The binder covered a mixed surface of strand, helix and loop on the target, a transcriptional coactivator p15 (PC4) C-terminal domain-containing protein. The strands presented several glutamates and a pair of leucines, while the helical part carried aspartates, amides and some hydrophobic side chains.

The target sequence was: MPEFTFEIEEKLLVLSENDKGWTKELNRVSFNGAPAKYDIRSWSPDHTKMGKGITLTNDEFQIMVDAFSNKK

The binder was an antibody Fv, numbered here sequentially along each chain, and it began as: VH: QVQLVQSGAEVKKPGASVKVSCKASGYTFTAYVMHWVRQAPGQGLEWMGYIITSSGKAKYNEKFKGKATMTSDTSASTAYMELSSLRSDDTAVYYCARRSHLDLALAYWGQGTTVTVSS VL: DIVMTQSPSTLSASVGDRVTITCKASQSISKYLAWYQQKPGKAPKLLISDASKLQSGVPSRFSGSGSGTEFTLTISSLQPDDFATYFCQQDDEEPYTFGQGTKLEIK

Backbone model:
């Protein structure tokens, strides 16, 4: 059975940190060697354990960027 | 402000190797991969790959596997690219570049390092 | 690899002209196309990302449009400073290939 892998390629933004040192972050992450995608997820302090999160395609991320870059 | 400053021009003979450096400042070096792009004289631009600066792992354009080796030194905020077994068609300007914070376009470029390979 | 083909290879125009450069991708790249300007002896300068997003400090006479496989860079009123070579690049899938370039010469 192939081992699940991840690689945090770019650490873009820390959104919050809890009192146990876990962070919620926006990063670009490669899962199982796949091309990196945007990922919003909780991480252990040493980034060895993944919490709950969601992966965004480039299209989904850009929809968010466009919506909030305008005056609305 | 983001700056990428590359090492100076190099003149090499065929068969030698060369190591180009790219020192980054104005941002957290480990937050972004560092891309390398080459431009042969009078030619267009070719994407060579990138180094994942936080881990030291690299992804290469298949064309440059075996020719280029990308590394980084996080303590020096410096990316490196080594070209081995130089040939005359390796003569080019080599750029390091970093993406925009909002998209994948290459917003920040080093000044380029000219590598000339002549017998 | 995604092949990016620019047209024309060389373009001569006068100050004040409206200039259009086209970039075609060999497969859909959605909107993931960037435009760069390069002057002799200098690094490329990013003008436009994601097909149409004008970069900070780039004059508003530059604009980009397109999606899928066909993209255009437009200079609405050519200025002497716009003499350069222009490259497109797709950043949809690795390897992130460039077009061959369009040399813009000012008459």
């Amino acid at each position: 059975m192939p081992e699940f892998t991840f690689e945090i390629e770019e650490k873009l933004l820390v959104l919050s940190e809890n009192d146990k040192g876990w962070t919620k972050e926006l990063n670009r992450v490669s899962f199982n060697g796949a091309p990196a995608k945007y990922d919003i997820r909780s991480w252990s302090p040493d980034h060895t354990k993944m919490g709950k999160g969601i992966t965004l395609t480039n299209d989904e991320f850009q929809i968010m960027v466009d919506a909030f870059s305008n005056k609305k | 402000q983001v700056q990428l400053v590359q090492s100076g021009a190099e003149v090499k003979k065929p068969g030698a190797s060369v190591k180009v450096s790219c020192k980054a400042s104005g941002y957290t070096f480990t937050a972004y991969v560092m891309h390398w792009v080459r431009q042969a004289p009078g030619q267009g631009l070719e994407w060579m790959g990138y180094i994942i600066t936080s881990s030291g792992k690299a992804k290469y354009n298949e064309k440059f596997k075996g020719k280029a080796t990308m590394t980084s030194d996080t303590s020096a905020s410096t990316a490196y690219m080594e070209l081995s077994s130089l040939r005359s068609d390796d003569t080019a300007v080599y750029y390091c570049a970093r993406r925009s914070h909002l998209d994948l376009a290459l917003a920040y470029w080093g000044q380029g390092t000219t590598v000339t390979v002549s017998s | 690899d995604i092949v990016m083909t620019q047209s024309p290879s060389t373009l001569s125009a006068s100050v004040g002209d409206r200039v259009t450069i086209t970039c075609k991708a060999s497969q859909s790249i959605s909107k993931y196309l960037a435009w760069y300007q390069q002057k002799p002896g200098k690094a490329p300068k990013l003008l436009i990302s994601d097909a149409s997003k004008l970069q900070s400090g780039v004059p508003s006479r530059f604009s980009g449009s397109g999606s899928g496989t066909e993209f255009t860079l437009t200079i609405s009123s050519l200025q002497p400073d716009d003499f350069a070579t222009y490259f497109c690049q797709q950043d949809d899938e690795e390897p992130y290939t460039f077009g061959q370039g369009t040399k813009l010469e000012i008459k």

All structures and changes in binding came from computation, and none from measurement. Each mutant was made from, and compared with, the best design up to that point, termed the working design.

With heavy-chain Y32N and H101F, interaction with the target was predicted to be favoured. In CDR-H1, the tyrosine had rested against target L12, whereas the asparagine only grazed that region. In CDR-H3, a histidine with no lasting contact gave way to a phenylalanine lying against target L12 and L13, and heavy-chain L102 gained contact with target F61. The added hydrophobic packing plausibly outweighed the loss of the tyrosine, although the mutations were not tested separately. Both entered the working design.

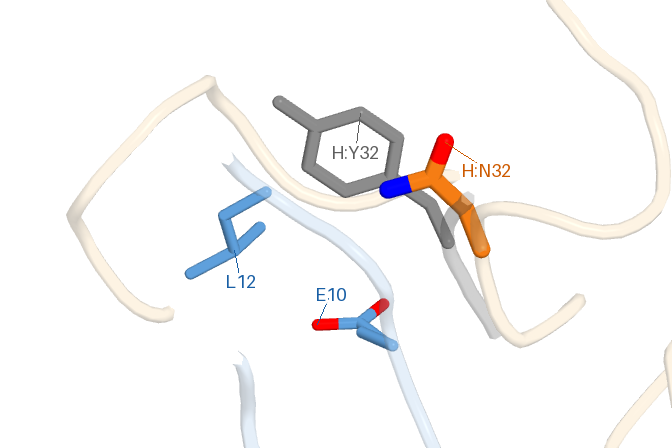
Heavy-chain Y32N beside target E10 and L12, with the old side chain in grey, the new one in orange and target residues in blue. Only one of the repeated predictions is pictured each time, with dashes for its possible hydrogen bonds; the text follows the consensus of the predictions, so the two can differ.

Under heavy-chain F101Y, predicted affinity went down. The tyrosine still met target L12 but no longer L13, and heavy-chain L102 lost its contact with target F61. Since the two rings differ only by a hydroxyl, the leucine patch appeared to prefer a ring without a polar tip. The phenylalanine was retained.

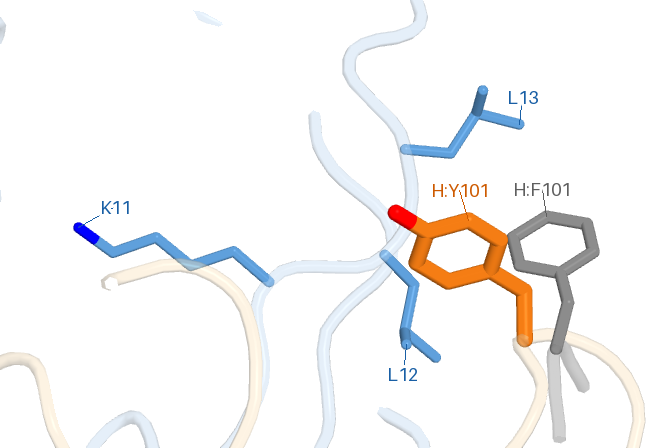
Heavy-chain F101Y with target K11, L12 and L13.

Heavy-chain I52L together with light-chain K31L was expected to leave the antibody far less able to bind. The isoleucine had lain against target E7 and E9, while the lysine had leaned on target Q62 and formed a salt bridge with D66. The mutant could not be placed reliably on the target, so its contacts were unknown. Altered branching in CDR-H2, the lost charge in CDR-L1, or both could have been responsible, and neither mutation was kept.

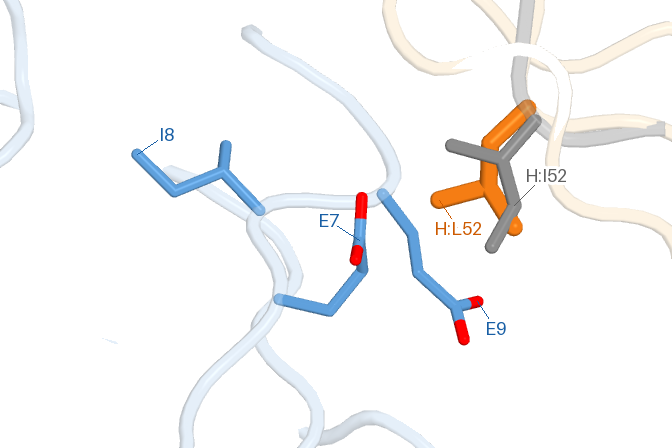
Heavy-chain I52L superimposed on the earlier design's pose, near target E7, I8 and E9.

The computed consequence of heavy-chain L104D was greatly weakened binding. The leucine had packed against target R28, and no dependable complex emerged with aspartate. Although a carboxylate might seem a natural partner for arginine, the result suggested that the site depended on the shape and nonpolar bulk of leucine, which stayed in the working design.

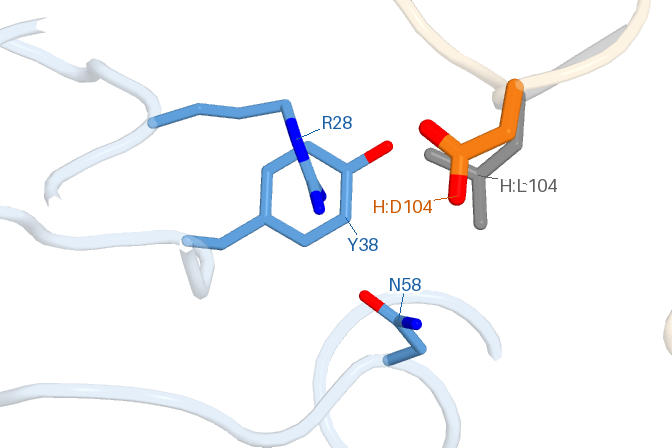
Heavy-chain L104D overlaid on the earlier design's pose, with target R28, Y38 and N58.

With heavy-chain I52R, the modelled interaction was strongly disfavoured, and the mutant was set aside. The isoleucine had been seated against target E7 and E9, but the arginine mutant had no well-defined binding mode. Charge complementarity with those glutamates was apparently insufficient, perhaps because a long side chain fitted poorly where a compact one had been, or because heavy-chain K57 and K59 already supplied positive charge.

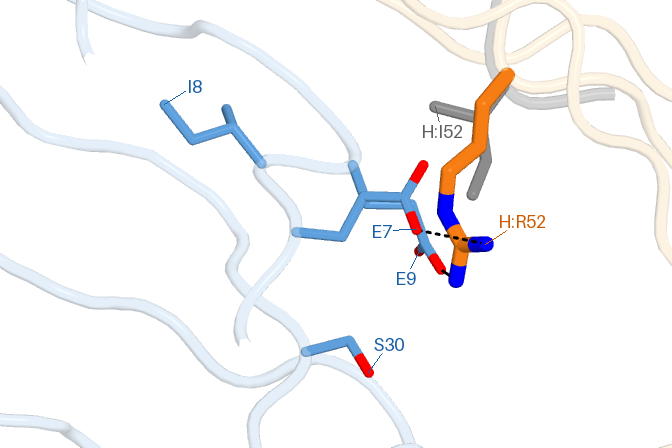
Heavy-chain I52R alongside target E7, I8, E9 and S30.

Under heavy-chain Y50D and S55G, predicted affinity fell steeply. The tyrosine had both packed against and hydrogen-bonded to target E9, and the serine had hydrogen-bonded to target E7. The mutant's position on the target was uncertain. Removing these donors while introducing an acid near the glutamates was a likely cause, though the cost could not be divided between the mutations. Both were discarded.

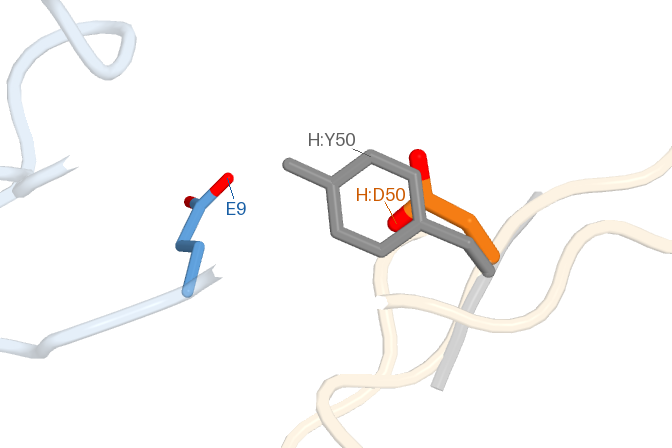
Heavy-chain Y50D next to target E9.

Heavy-chain D103R was predicted to leave the antibody better able to bind. The aspartate had only brushed target Y38 and Q62, whereas the arginine formed a hydrogen bond with Q62 and a salt bridge with D66 on the target helix. A long, positive side chain presumably suited this acidic stretch better than a short, negative one. Although heavy-chain L104 lost its packing against target R28, the mutation was carried forward.

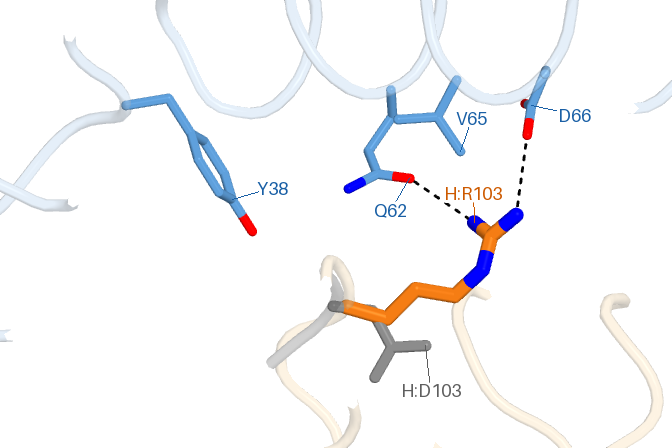
Heavy-chain D103R with target Y38, Q62, V65 and D66.

For light-chain K31E combined with K53N, the expected consequence was much weaker binding. Both lysines had formed salt bridges with target D66, and the first also lay against target Q62. No credible bound arrangement was obtained for the mutant. Exchanging positive charges for an acid and a neutral amide probably made the light chain a poor electrostatic match for the helix, and the working design was left unchanged.

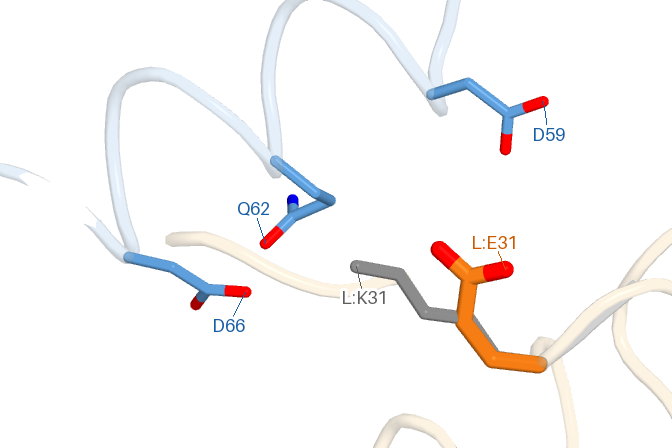
Light-chain K31E placed on the earlier design's pose, near target D59, Q62 and D66.

With heavy-chain V33K and K57Y, interaction was computed to be heavily disfavoured. The valine had nestled against target E9 and E10, with a backbone hydrogen bond to the latter, and the lysine had paired with target E7. The new complex was too uncertain to interpret. Crowding at the valine's site and loss of the salt bridge were both possible explanations, and the pair was not adopted.

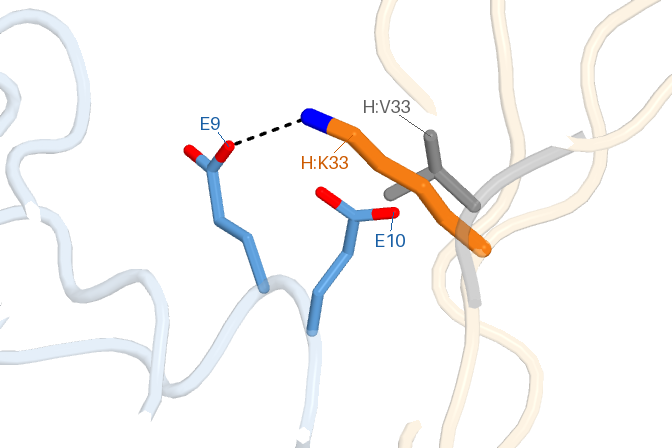
Heavy-chain V33K beside target E9 and E10.

Under heavy-chain R99N, modelled affinity dropped sharply. The arginine had formed a salt bridge with target E10 while lying close to the like charge of target R28. Asparagine would have removed that repulsion, yet the mutant found no convincing position on the target. The arginine's reach and its pairing with the glutamate therefore seemed worth more than the repulsion cost, and it was kept.

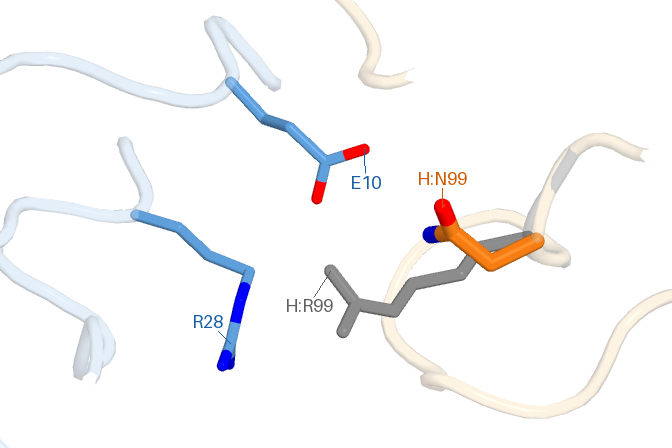
Heavy-chain R99N superimposed on the earlier design's pose, with target E10 and R28.

Light-chain K53F was expected to leave the antibody about as able to bind as before. The salt bridge with target D66 disappeared and the phenylalanine found no stable partner, but heavy-chain L102 gained packing against target L12, as did light-chain D50 against target Q62. These contacts may have compensated, or the bridge may have been dispensable with other basic residues nearby. With no clear advantage to the change, the working design kept its lysine.

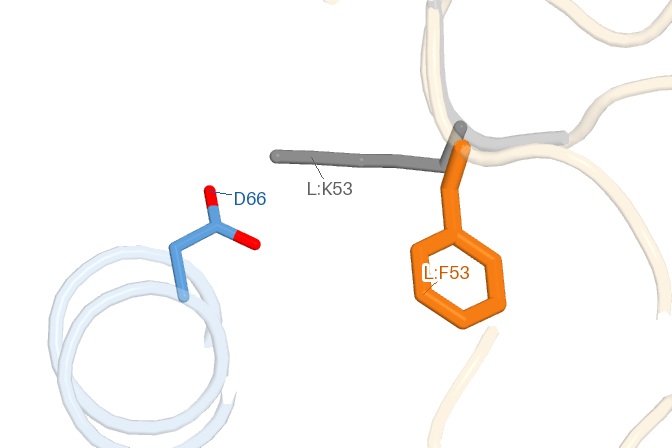
Light-chain K53F near target D66.

The predicted consequence of heavy-chain L104I was greatly weakened binding. In the working design the leucine only skimmed target R28, Y38 and N58, and the isoleucine likewise skimmed Y38 and N58, while a hydrogen bond from light-chain S30 to target D59 was lost. These small differences did not readily explain so large an effect. Branching nearer the backbone may have disturbed CDR-H3, and the mutation was rejected.

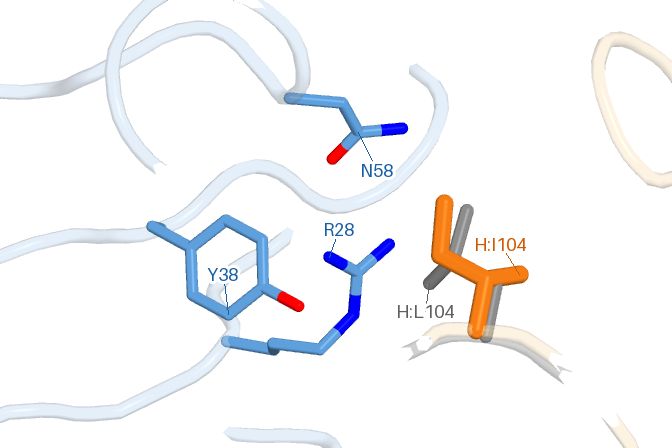
Heavy-chain L104I among target R28, Y38 and N58.

With heavy-chain N32Y and light-chain Y32S, the modelled interaction was favoured. The heavy-chain mutation restored the original tyrosine, exchanging a hydrogen bond that the asparagine by then made to target E10 for packing against target L12. The light-chain tyrosine had packed against and hydrogen-bonded to target N58 and D59, whereas the serine scarcely reached D59. Meanwhile, heavy-chain R99 gained a hydrogen bond to target Y38, and heavy-chain L104 settled against target R28 and N58. Removing the light-chain ring may have let CDR-H3 sit closer, but neither mutation could be credited alone. Both joined the working design.

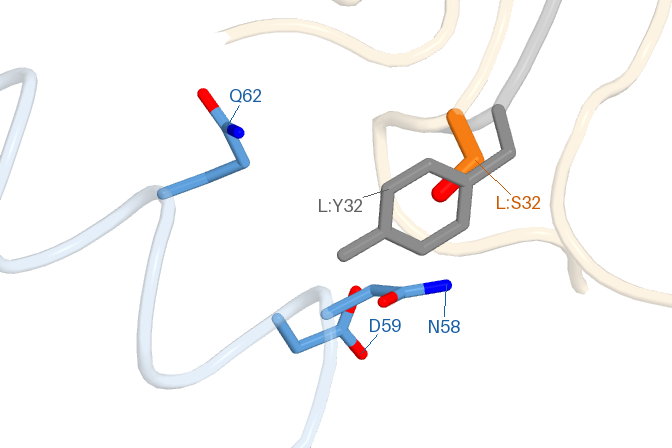
Light-chain Y32S with target N58, D59 and Q62.

Under heavy-chain R103L and L104N, computed affinity went down by a wide margin. The arginine's bonds to target Q62 and D66 were replaced by only glancing contact with target Y38 and Q62. The asparagine hydrogen-bonded to target R28, Y38 and N58 but lacked its predecessor's packing against R28. Further contacts appeared elsewhere, including a backbone hydrogen bond between heavy-chain L102 and target Y38. New polar bonds must repay the cost of shedding water, and here they apparently did not offset what was lost. Neither mutation was retained.

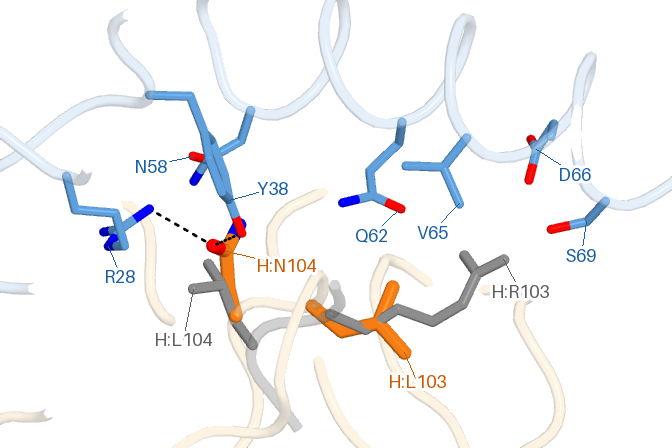
Heavy-chain R103L and L104N with target R28, Y38, N58, Q62 and D66.

Heavy-chain S55A with L102V was predicted to leave the antibody less able to bind. Alanine could not reproduce the serine's hydrogen bond to target E7, and heavy-chain I52 also stopped packing against that glutamate. The valine preserved the backbone hydrogen bond to target Q62 but lay against target V65 instead of F61. Either the missing hydroxyl or the shorter hydrophobic reach could have contributed, and the working design stood.

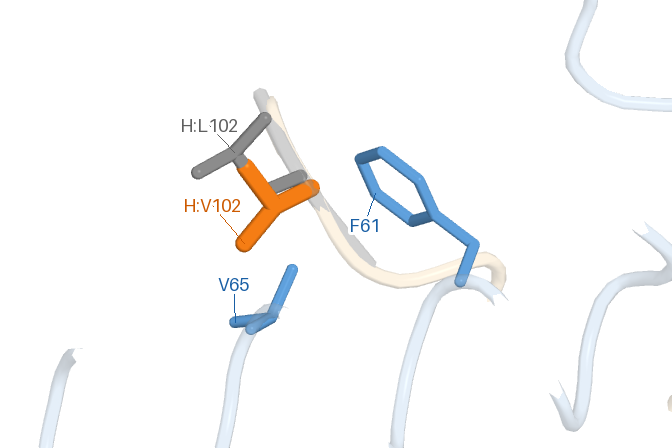
Heavy-chain L102V beside target F61 and V65.

For heavy-chain V33L and R103Q, the modelled consequence was severely weakened binding. The valine had fitted against target E9 and E10 and the arginine had engaged target Q62 and D66, but the mutant yielded no trustworthy complex. Leucine may have been too bulky beside the strand, and neutral glutamine could not have maintained a salt bridge. The pair was dropped.

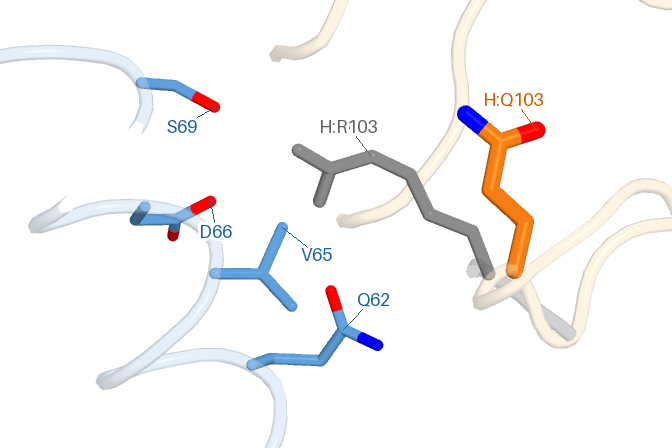
Heavy-chain R103Q overlaid on the earlier design's pose, near target Q62, V65 and D66.

With heavy-chain V33Q and R103D, interaction was predicted to be strongly disfavoured. The glutamine kept the valine's contacts with target E10 and hydrogen-bonded to target E9, but that glutamate lost its packing with heavy-chain Y50 and its salt bridge with heavy-chain K59. The aspartate gave up target Q62 and D66 and, like heavy-chain S100 and F101, made a backbone hydrogen bond with target R28, while heavy-chain R99 lost its bond to target Y38. The pattern suggested a rearranged interface whose new hydrogen bonds substituted poorly for the ion pairs, and the mutant was not adopted.

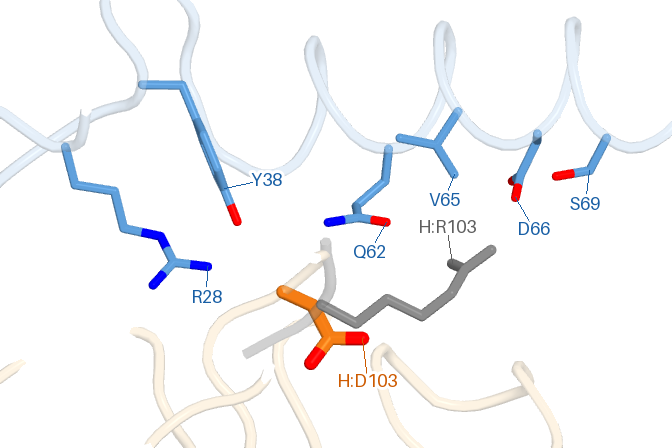
Heavy-chain R103D with target R28, Y38, Q62 and D66.

The best design overall differed from the start by heavy-chain H101F and D103R and light-chain Y32S, and its predicted binding was far better. Its sequence was: VH: QVQLVQSGAEVKKPGASVKVSCKASGYTFTAYVMHWVRQAPGQGLEWMGYIITSSGKAKYNEKFKGKATMTSDTSASTAYMELSSLRSDDTAVYYCARRSFLRLALAYWGQGTTVTVSS VL: DIVMTQSPSTLSASVGDRVTITCKASQSISKSLAWYQQKPGKAPKLLISDASKLQSGVPSRFSGSGSGTEFTLTISSLQPDDFATYFCQQDDEEPYTFGQGTKLEIK

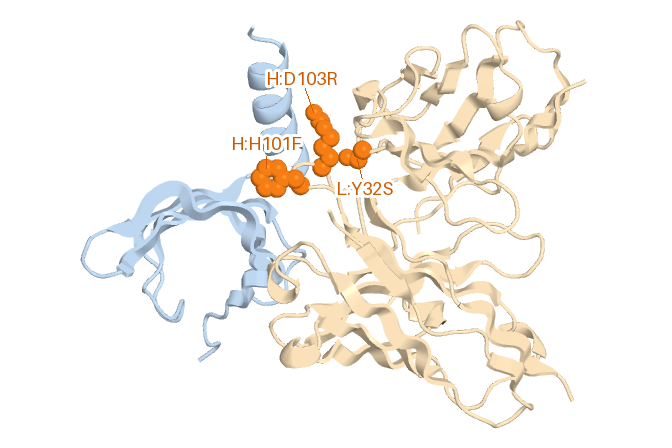
The whole final complex, with the target in pale blue, the binder in pale orange and the side chains that differ from the start as orange spheres.

Taken together, the predictions favoured a binder that met the target's acidic residues with well-placed positive charges and hydrogen-bond donors. Along the strand, heavy-chain K57, K59 and R99 paired with target E7, E9 and E10, respectively. They were supported by the hydroxyls of heavy-chain Y50 and S55, the compact hydrophobic side chains of heavy-chain V33 and I52, and a backbone hydrogen bond between heavy-chain A31 and target K11. Of these, only heavy-chain I52 and R99 were tested singly. The target leucines L12 and L13 suited aromatic cover from heavy-chain Y32 and F101, with phenylalanine preferred at the latter. Towards the helix, the favoured arrangement placed heavy-chain L102 against target F61, heavy-chain R103 at target Q62 and D66, and heavy-chain L104 against target R28 and N58. A small residue at light-chain position 32 was compatible with this arrangement, and light-chain position 53 tolerated phenylalanine.

The predictions argued against a hydroxyl on heavy-chain F101, arginine in place of heavy-chain I52, asparagine in place of heavy-chain R99, and even a conservative replacement of heavy-chain L104. They also disfavoured combinations that removed donors or positive charges while introducing acids opposite the target's own. Complementary charge appeared to help only where the side chain also fitted its site.